# An Antibody Against a Strand and Helix of TusA

A phenylalanine offers its aromatic ring among the small hydrophobic and charged side chains on one face of the target, a bacterial sulfurtransferase of the TusA family. The binder is an antibody Fv directed at this face.

Target sequence: MEHEIKKHLNLHGVACPMNFVKTKLALEELESGEYLEVILDEGEPMLNVPRSLKEEGHRVVKVEPIGETFRVVVKKG

Starting design: VH: QVQLVQSGAEVKKPGASVKVSCKVSGYTSEARILHWVRQAPGKGLEWMGGFVLYAPERIYAQKFQGRVTMTEDTSTDTAYMELSSLRSEDTAVYYCATLPLRLYLGLVENGDDDVDVWGQGTTVTVSS VL: QSALTQPASVSGSPGQSITISCTGTSSEIGDGNLVSWYQQHPGKAPKLMIYDDSKRPSGVSNRFSGSKSGNTASLTISGLQAEDEADYYCSSFLGDYRTVFGTGTKVTVL

Predicted starting complex, target first:
Amino acid sequence: MEHEIKKHLNLHGVACPMNFVKTKLALEELESGEYLEVILDEGEPMLNVPRSLKEEGHRVVKVEPIGETFRVVVKKG
Amino acid sequence: QVQLVQSGAEVKKPGASVKVSCKVSGYTSEARILHWVRQAPGKGLEWMGGFVLYAPERIYAQKFQGRVTMTEDTSTDTAYMELSSLRSEDTAVYYCATLPLRLYLGLVENGDDDVDVWGQGTTVTVSS
Amino acid sequence: QSALTQPASVSGSPGQSITISCTGTSSEIGDGNLVSWYQQHPGKAPKLMIYDDSKRPSGVSNRFSGSKSGNTASLTISGLQAEDEADYYCSSFLGDYRTVFGTGTKVTVL
Repeated sequence: MEHEIKKHLNLHGVACPMNFVKTKLALEELESGEYLEVILDEGEPMLNVPRSLKEEGHRVVKVEPIGETFRVVVKKG
Repeated sequence: QVQLVQSGAEVKKPGASVKVSCKVSGYTSEARILHWVRQAPGKGLEWMGGFVLYAPERIYAQKFQGRVTMTEDTSTDTAYMELSSLRSEDTAVYYCATLPLRLYLGLVENGDDDVDVWGQGTTVTVSS
Repeated sequence: QSALTQPASVSGSPGQSITISCTGTSSEIGDGNLVSWYQQHPGKAPKLMIYDDSKRPSGVSNRFSGSKSGNTASLTISGLQAEDEADYYCSSFLGDYRTVFGTGTKVTVL
């Protein structure tokens, strides 16, 4: 069953580190256990942002390809 | 569950090309890397290259750059590896394998059952 | 692209523990490189035993454990059993979706 997404964030075209900063700010608006969907470009965004979110205590529960981007679902820690 | 079924064994002459197929079934929407790994008789595993399923980028091991082409047909969920200018040392079992992109990135928890999946292997024999 | 270095063979008696090393450069096995271990019986495809340096897939016995220190990863098999006799390969994720395998180690159970 799909997770109920509380917030959607489209970071297509947003480079590191700003994409990570925007993702952290969006997560601050959520309660622990709620889900954020973020769209990230391939390359450095996908190699860095999900890992950084894990290091901050969040869990990346899904990564789906969408065209030339990725849909990343994050459970706030 | 994800399953990989590869095409049958091939016998080729030196200088020819071979194209091995790998049909992906049971694929969910989760992003996965598909890569090709070969193993010559009595030898170890050798990574040849790979790509994220449904994404355009192809990454090839330097040893095979210029001789290998990896493609997919999204209408049939089939990946292909083509190796050209075959030599006798290309005699090997060729495997396709997948793993979740989350696994590659270290985002999978301990004890997960969504891990790598390997095809059964395709034997390619290059002889005159 | 060079292979990660493993001993060619390791042997042990039933019930003992053995350790297989896997060594690379700092760019092949370092803090940012995730190491996996595969078991391969003759005629079979490899089976993942360890991922993310030390994690086990569901269904893999806790007799298998992995660790990484410096540029060396290690696989330890405790309580060695006859069915553990196989070839073992380490692998490392290099980034940019690249992977490298080790040279392989034949484990013999005496």

All structures here are computed, and each effect on binding is a judgment from a predicted interface, not a measurement. Residues are numbered sequentially along each chain, not by an antibody scheme.

At the start, heavy-chain Ala31, Val52 and Leu101 gather around that ring, target Phe70. Heavy-chain Ala31 also forms a backbone hydrogen bond with Val63 in a target strand, while heavy-chain Gly106 and Leu107 meet a target helix at Lys54. Each mutant is built on the working design, the best so far, and compared with it.

## The strand and its adjoining loop

The first mutant changes heavy-chain Arg102 to Ser and light-chain Asp96 to Gly, and is predicted to engage the target about as tightly as the working design does. The arginine lies along target Val60 to Val63, whereas serine makes no lasting contact. Light-chain position 96 grazes target Leu47 either way. The arginine's contacts thus appear dispensable, but neither mutation is kept.

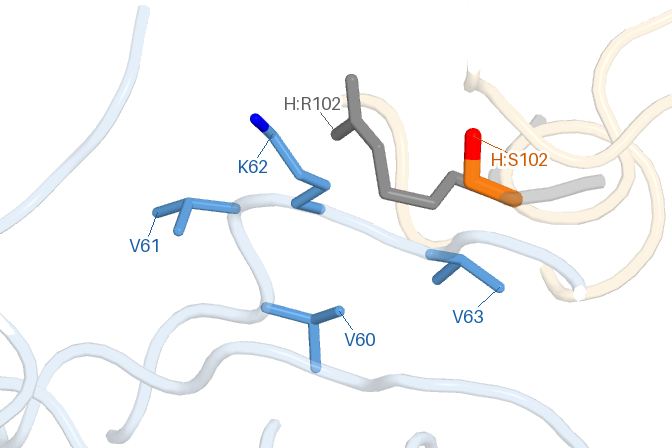
Heavy-chain Arg102 to Ser beside target Val60 to Val63, with the old side chain gray, the new one orange and target residues blue. Only one of the repeated predictions is pictured each time, with dashes for its possible hydrogen bonds; some don't hold up in repeat predictions, and the text doesn't count them.

Heavy-chain Tyr54 to Arg makes the binder far superior to the working design in predicted binding. Tyrosine has no steady contact, and arginine only brushes target Pro65 and Gly67, too little to explain the gain. Its positive guanidinium group may suit a stretch of the target that includes Glu64 and Glu68. The mutation is carried forward.

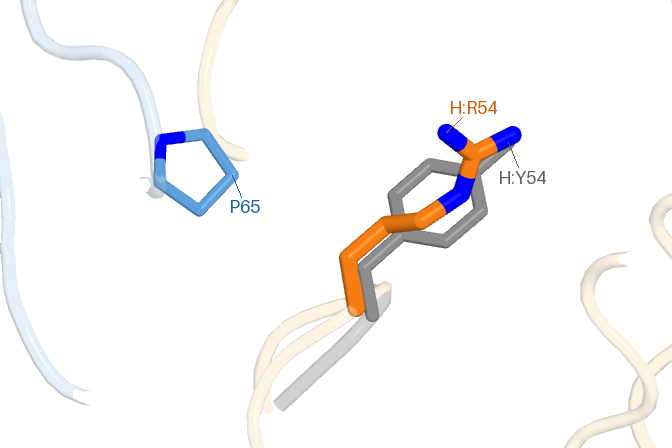
Heavy-chain Tyr54 to Arg near target Pro65.

Changing heavy-chain Leu53 to Pro and Arg54 to Lys lowers computed binding. Position 53 still grazes target Pro65, but lysine retains only the touch on Gly67, and heavy-chain Glu109 stops resting against target Arg59. Proline may constrain the loop, or lysine may substitute poorly for arginine despite its equal charge. The working design stands.

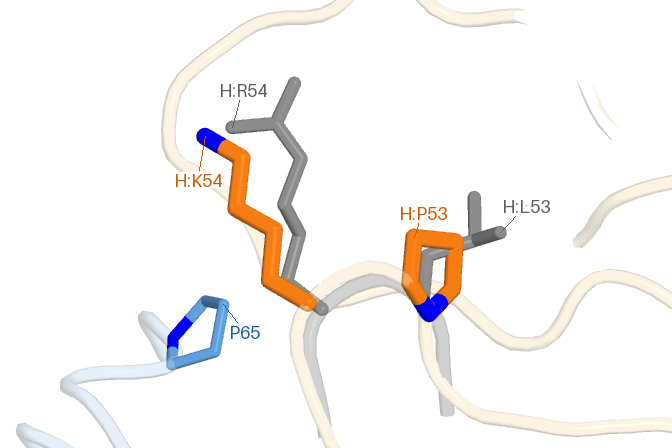
Heavy-chain Leu53 to Pro and Arg54 to Lys near target Pro65.

With heavy-chain Ala55 to Lys and Glu109 to Asp, modelled binding strength seems higher than for the working design. Where alanine merely skims target Glu42, lysine lies against Pro65 and Phe70 and hydrogen-bonds to the Gly67 backbone, roles suited to its hydrocarbon stem and amino tip. At position 109, a salt bridge replaces packing against target Arg59.

Elsewhere, heavy-chain Ala31 gains contact with target Glu64, heavy-chain Arg102 hydrogen-bonds to the target Val60 backbone, and light-chain Tyr97 loses its packing with target Leu47. Both mutations are kept, although their contributions cannot be separated.

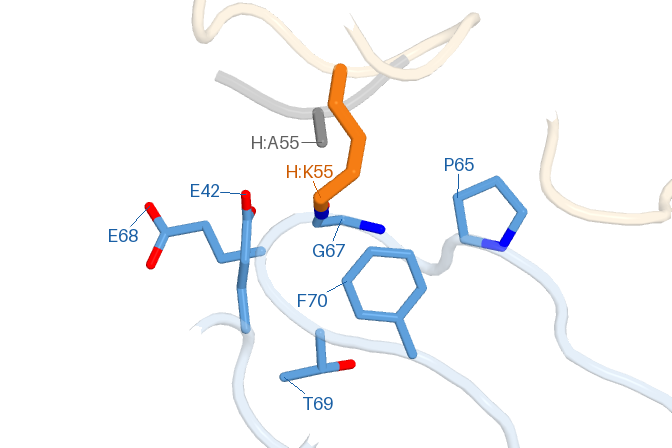
Heavy-chain Ala55 to Lys among target Glu42, Pro65, Gly67, Glu68, Thr69 and Phe70.

According to the model, heavy-chain Ser29 to His with Glu57 to Tyr likely has no effect on binding. Histidine stays against target Glu64 but lacks serine's hydrogen bond, and heavy-chain Ala31 loses contact with target Pro65. Tyrosine removes a negative charge beside target Glu42. Losses and gains may cancel, and neither mutation is retained.

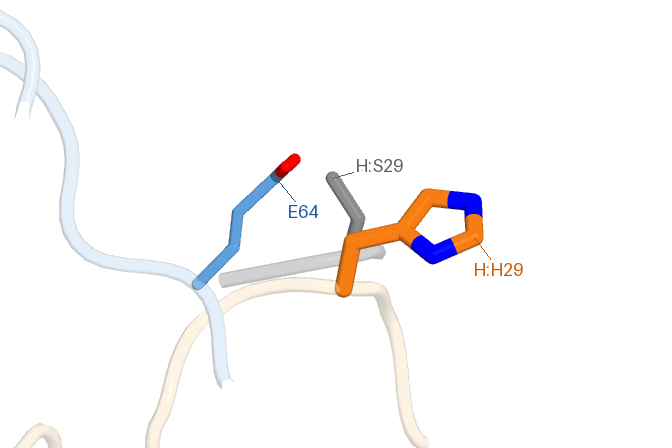
Heavy-chain Ser29 to His beside target Glu64.

## The helix and the surface around Phe70

The binder bearing heavy-chain Leu105 to Val and Asp109 to Tyr is expected to engage the target far less tightly than the working design does. Valine shortens a side chain that just reaches target Met46 and Leu47, and neutral tyrosine cannot form the salt bridge to Arg59. Either could matter, but the mutant has no reliable modelled placement and is set aside.

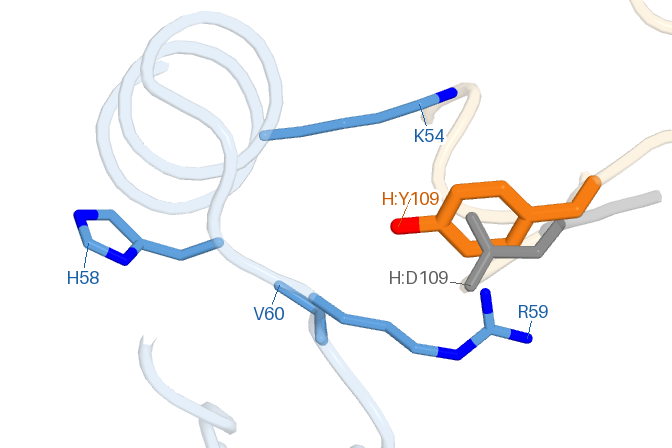
Heavy-chain Asp109 to Tyr with target Lys54, His58, Arg59 and Val60.

In predicted binding, heavy-chain Leu101 to Gly leaves the binder far inferior to the working design. Leucine sits against target Phe70, and with glycine the complex can no longer be modelled with confidence. This single mutation shows that the position matters, probably because glycine removes hydrophobic cover from the ring and loosens CDR-H3. Leucine stays.

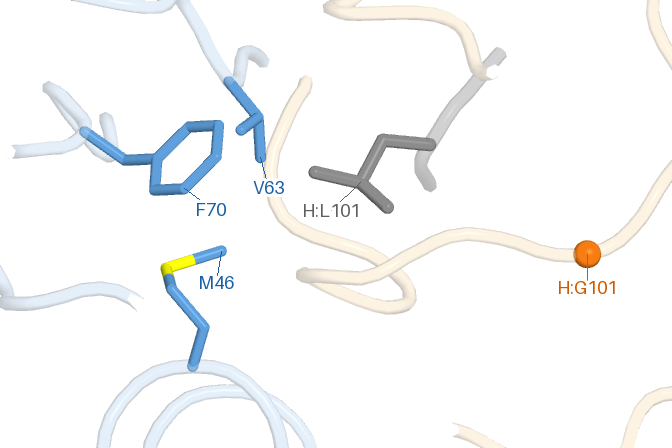
Heavy-chain Leu101 to Gly, laid onto the earlier design's pose, with target Met46, Val63 and Phe70.

Mutating heavy-chain Leu53 to Ile keeps computed binding about steady. A glancing contact with target Pro65 disappears, as does the hydrogen bond from heavy-chain Arg102 to target Val60. Neither seems to contribute much, and the working design is unchanged.

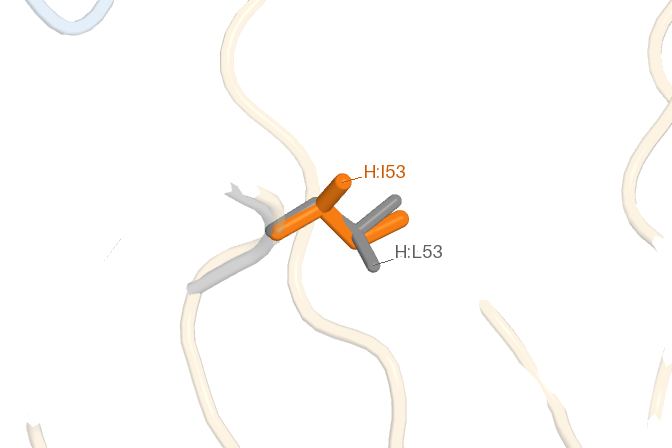
Heavy-chain Leu53 to Ile, with no target residue close enough to be drawn.

For heavy-chain Ser29 to His with Ala31 to Phe, predicted binding strength is far lower than for the working design. The original residues hydrogen-bond to target Glu64 and Val63, respectively, while the mutant yields no trustworthy arrangement. Because histidine is tolerated in an earlier pairing, suspicion falls on phenylalanine, whose ring may not fit where the two backbones meet. Both mutations are dropped.

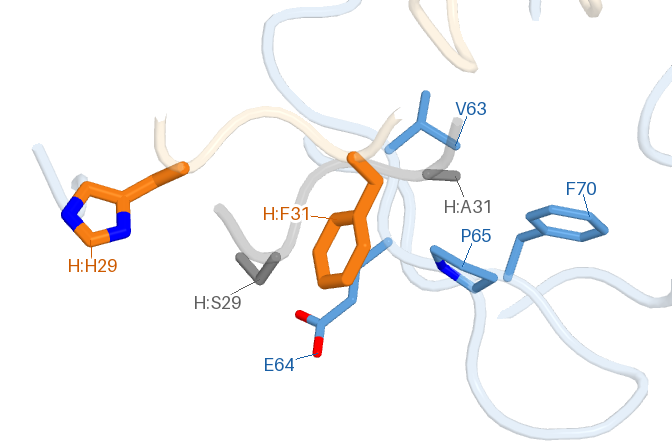
Heavy-chain Ala31 to Phe and Ser29 to His with target Val63, Glu64, Pro65 and Phe70.

The model indicates that heavy-chain Leu105 to Ala with light-chain Tyr97 to Gln likely diminishes binding greatly. In the working design, the leucine brushes target Met46 and Leu47, and the tyrosine hydrogen-bonds to Glu42. The mutant's position on the target is too uncertain to assign contacts. Both mutants that shorten residue 105 fare badly, which suggests a need for hydrophobic reach, although neither isolates it. This pair is also discarded.

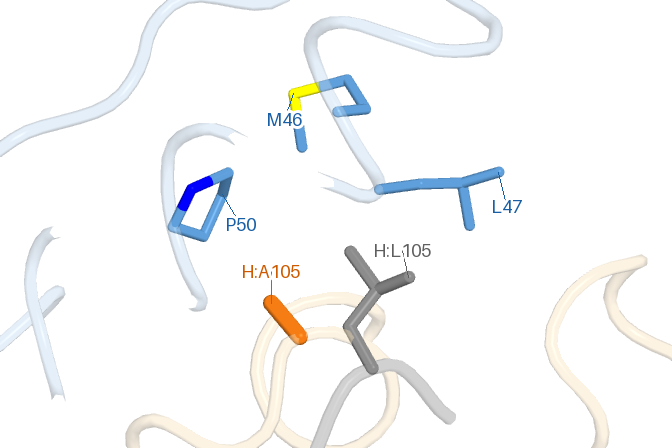
Heavy-chain Leu105 to Ala with target Met46, Leu47 and Pro50.

## The strand and its charged flanks

With heavy-chain Leu53 to Val and Arg102 to Lys, the binder is predicted to hold the target about as tightly as the working design does. Valine preserves the light touch on target Pro65. Lysine shifts the backbone hydrogen bond from target Val60 to Val61 and keeps close packing only with Val63. Both positions again appear tolerant, and neither mutation is adopted.

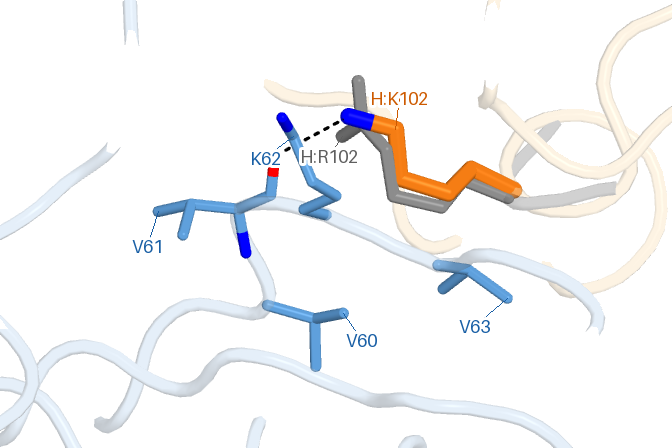
Heavy-chain Arg102 to Lys along target Val60 to Val63.

Heavy-chain Glu57 to Arg with Asp109 to Glu makes the binder superior to the working design in modelled binding. Arginine only grazes target Glu42, but it replaces a like charge with an opposite one. Glutamate returns to lying against target Arg59 without the salt bridge. Heavy-chain Ala31 loses contact with target Pro65, and heavy-chain Arg102 loses its hydrogen bond to target Val60. Relief of repulsion is a plausible explanation, though it is not tested alone. Both mutations are carried forward.

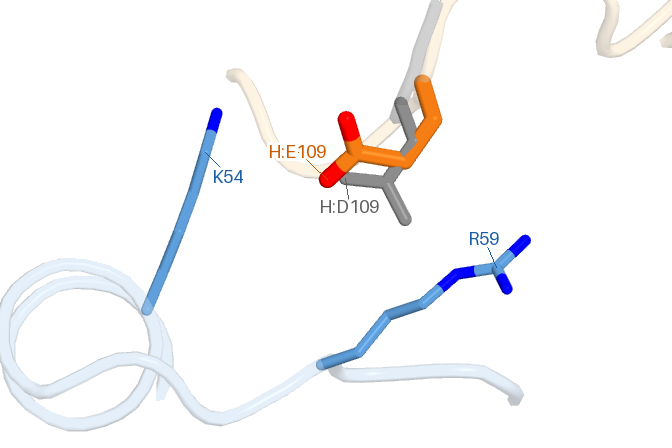
Heavy-chain Asp109 to Glu near target Lys54 and Arg59.

Together, heavy-chain Ala31 to Trp and Arg54 to Asp sharply lower predicted binding. The binder shifts, and tryptophan meets target Glu64 and Pro65 without alanine's backbone bond to Val63 or its contact with Phe70. Aspartate loses the packing that arginine by now makes with target Pro65. Heavy-chain Ser29 and Val52 also part from target Glu64 and Phe70, respectively. Excess bulk and charge repulsion may both contribute, and the pair is rejected.

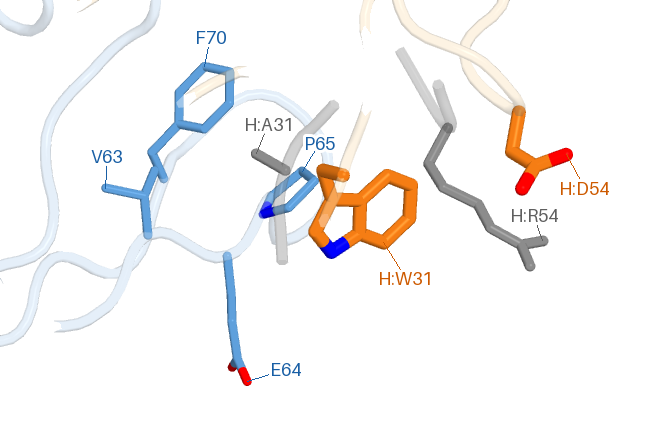
Heavy-chain Ala31 to Trp and Arg54 to Asp with target Val63, Glu64, Pro65 and Phe70.

For heavy-chain Glu30 to Lys with Asp112 to Glu, computed binding strength appears far below that of the working design. Position 30 exchanges a faint contact with target Lys62 for one with Glu64, and position 112, previously without a steady partner, gains a salt bridge to target Arg59. Heavy-chain Arg102 trades packing against target Val60 for a hydrogen bond to its backbone. These contacts do not explain the loss, and neither mutation is kept.

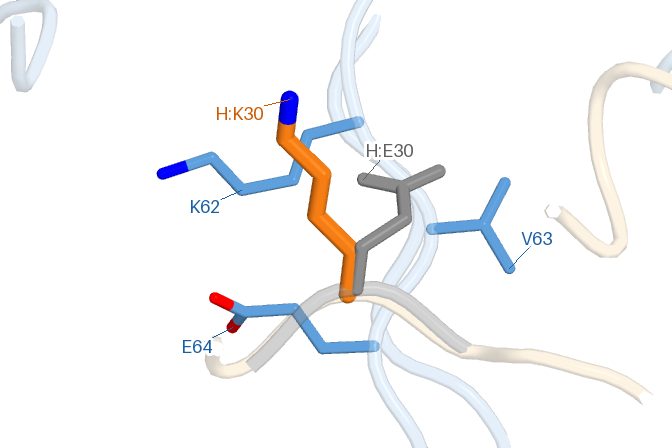
Heavy-chain Glu30 to Lys beside target Lys62, Val63 and Glu64.

By the model's account, heavy-chain Leu99 to Pro with Arg102 to Glu likely weakens binding severely. Position 99 has no lasting target contact in either form, and glutamate retains only target Val63 from arginine's partners. Since serine is tolerated at 102 with no steady contact, lost packing is an unlikely explanation. Proline may distort CDR-H3, or the negative charge may be unfavorable. The pair is not retained.

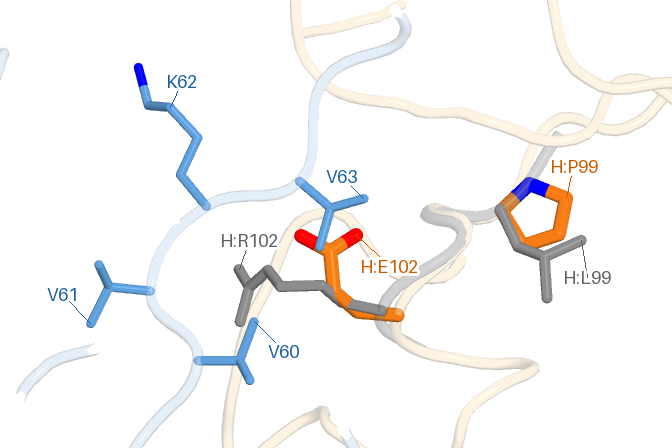
Heavy-chain Arg102 to Glu and Leu99 to Pro with target Val60 to Val63.

## The whole interface

The best design overall carries heavy-chain Tyr54 to Arg, Ala55 to Lys and Glu57 to Arg, all in CDR-H2, with position 109 back at its original glutamate. It is predicted to bind far better than the starting design, and its interface is modelled with confidence.

Final design: VH: QVQLVQSGAEVKKPGASVKVSCKVSGYTSEARILHWVRQAPGKGLEWMGGFVLRKPRRIYAQKFQGRVTMTEDTSTDTAYMELSSLRSEDTAVYYCATLPLRLYLGLVENGDDDVDVWGQGTTVTVSS VL: QSALTQPASVSGSPGQSITISCTGTSSEIGDGNLVSWYQQHPGKAPKLMIYDDSKRPSGVSNRFSGSKSGNTASLTISGLQAEDEADYYCSSFLGDYRTVFGTGTKVTVL

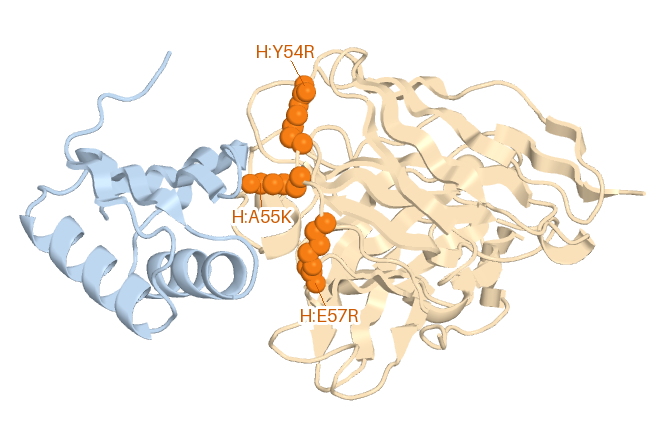
The final complex, with the target pale blue, the binder pale orange and the side chains that differ from the start as orange spheres.

The predictions favor hydrophobic cover for target Phe70, supplied by heavy-chain Leu101 alongside Val52 and a small residue at 31 whose backbone can pair with target Val63. They also favor a positive CDR-H2, with heavy-chain Arg54 and Lys55 against target Pro65 and heavy-chain Arg57 near target Glu42. Of these three, only Arg54 is supported by a single mutation.

Around this center, the favored design keeps heavy-chain Leu105 and Leu107 on the target helix and an acidic heavy-chain residue 109 beside target Arg59. Heavy-chain Ser29 and light-chain Tyr97 offer hydrogen bonds to target Glu64 and Glu42, respectively. Heavy-chain positions 53 and 102 allow some variety.

In the heavy chain, the predictions argue most directly against glycine at 101. On the less certain evidence of paired mutations, they also disfavor large rings at 31, shorter side chains at 105, acids at 54 or 102, proline at 53 or 99, and Lys30 combined with Glu112.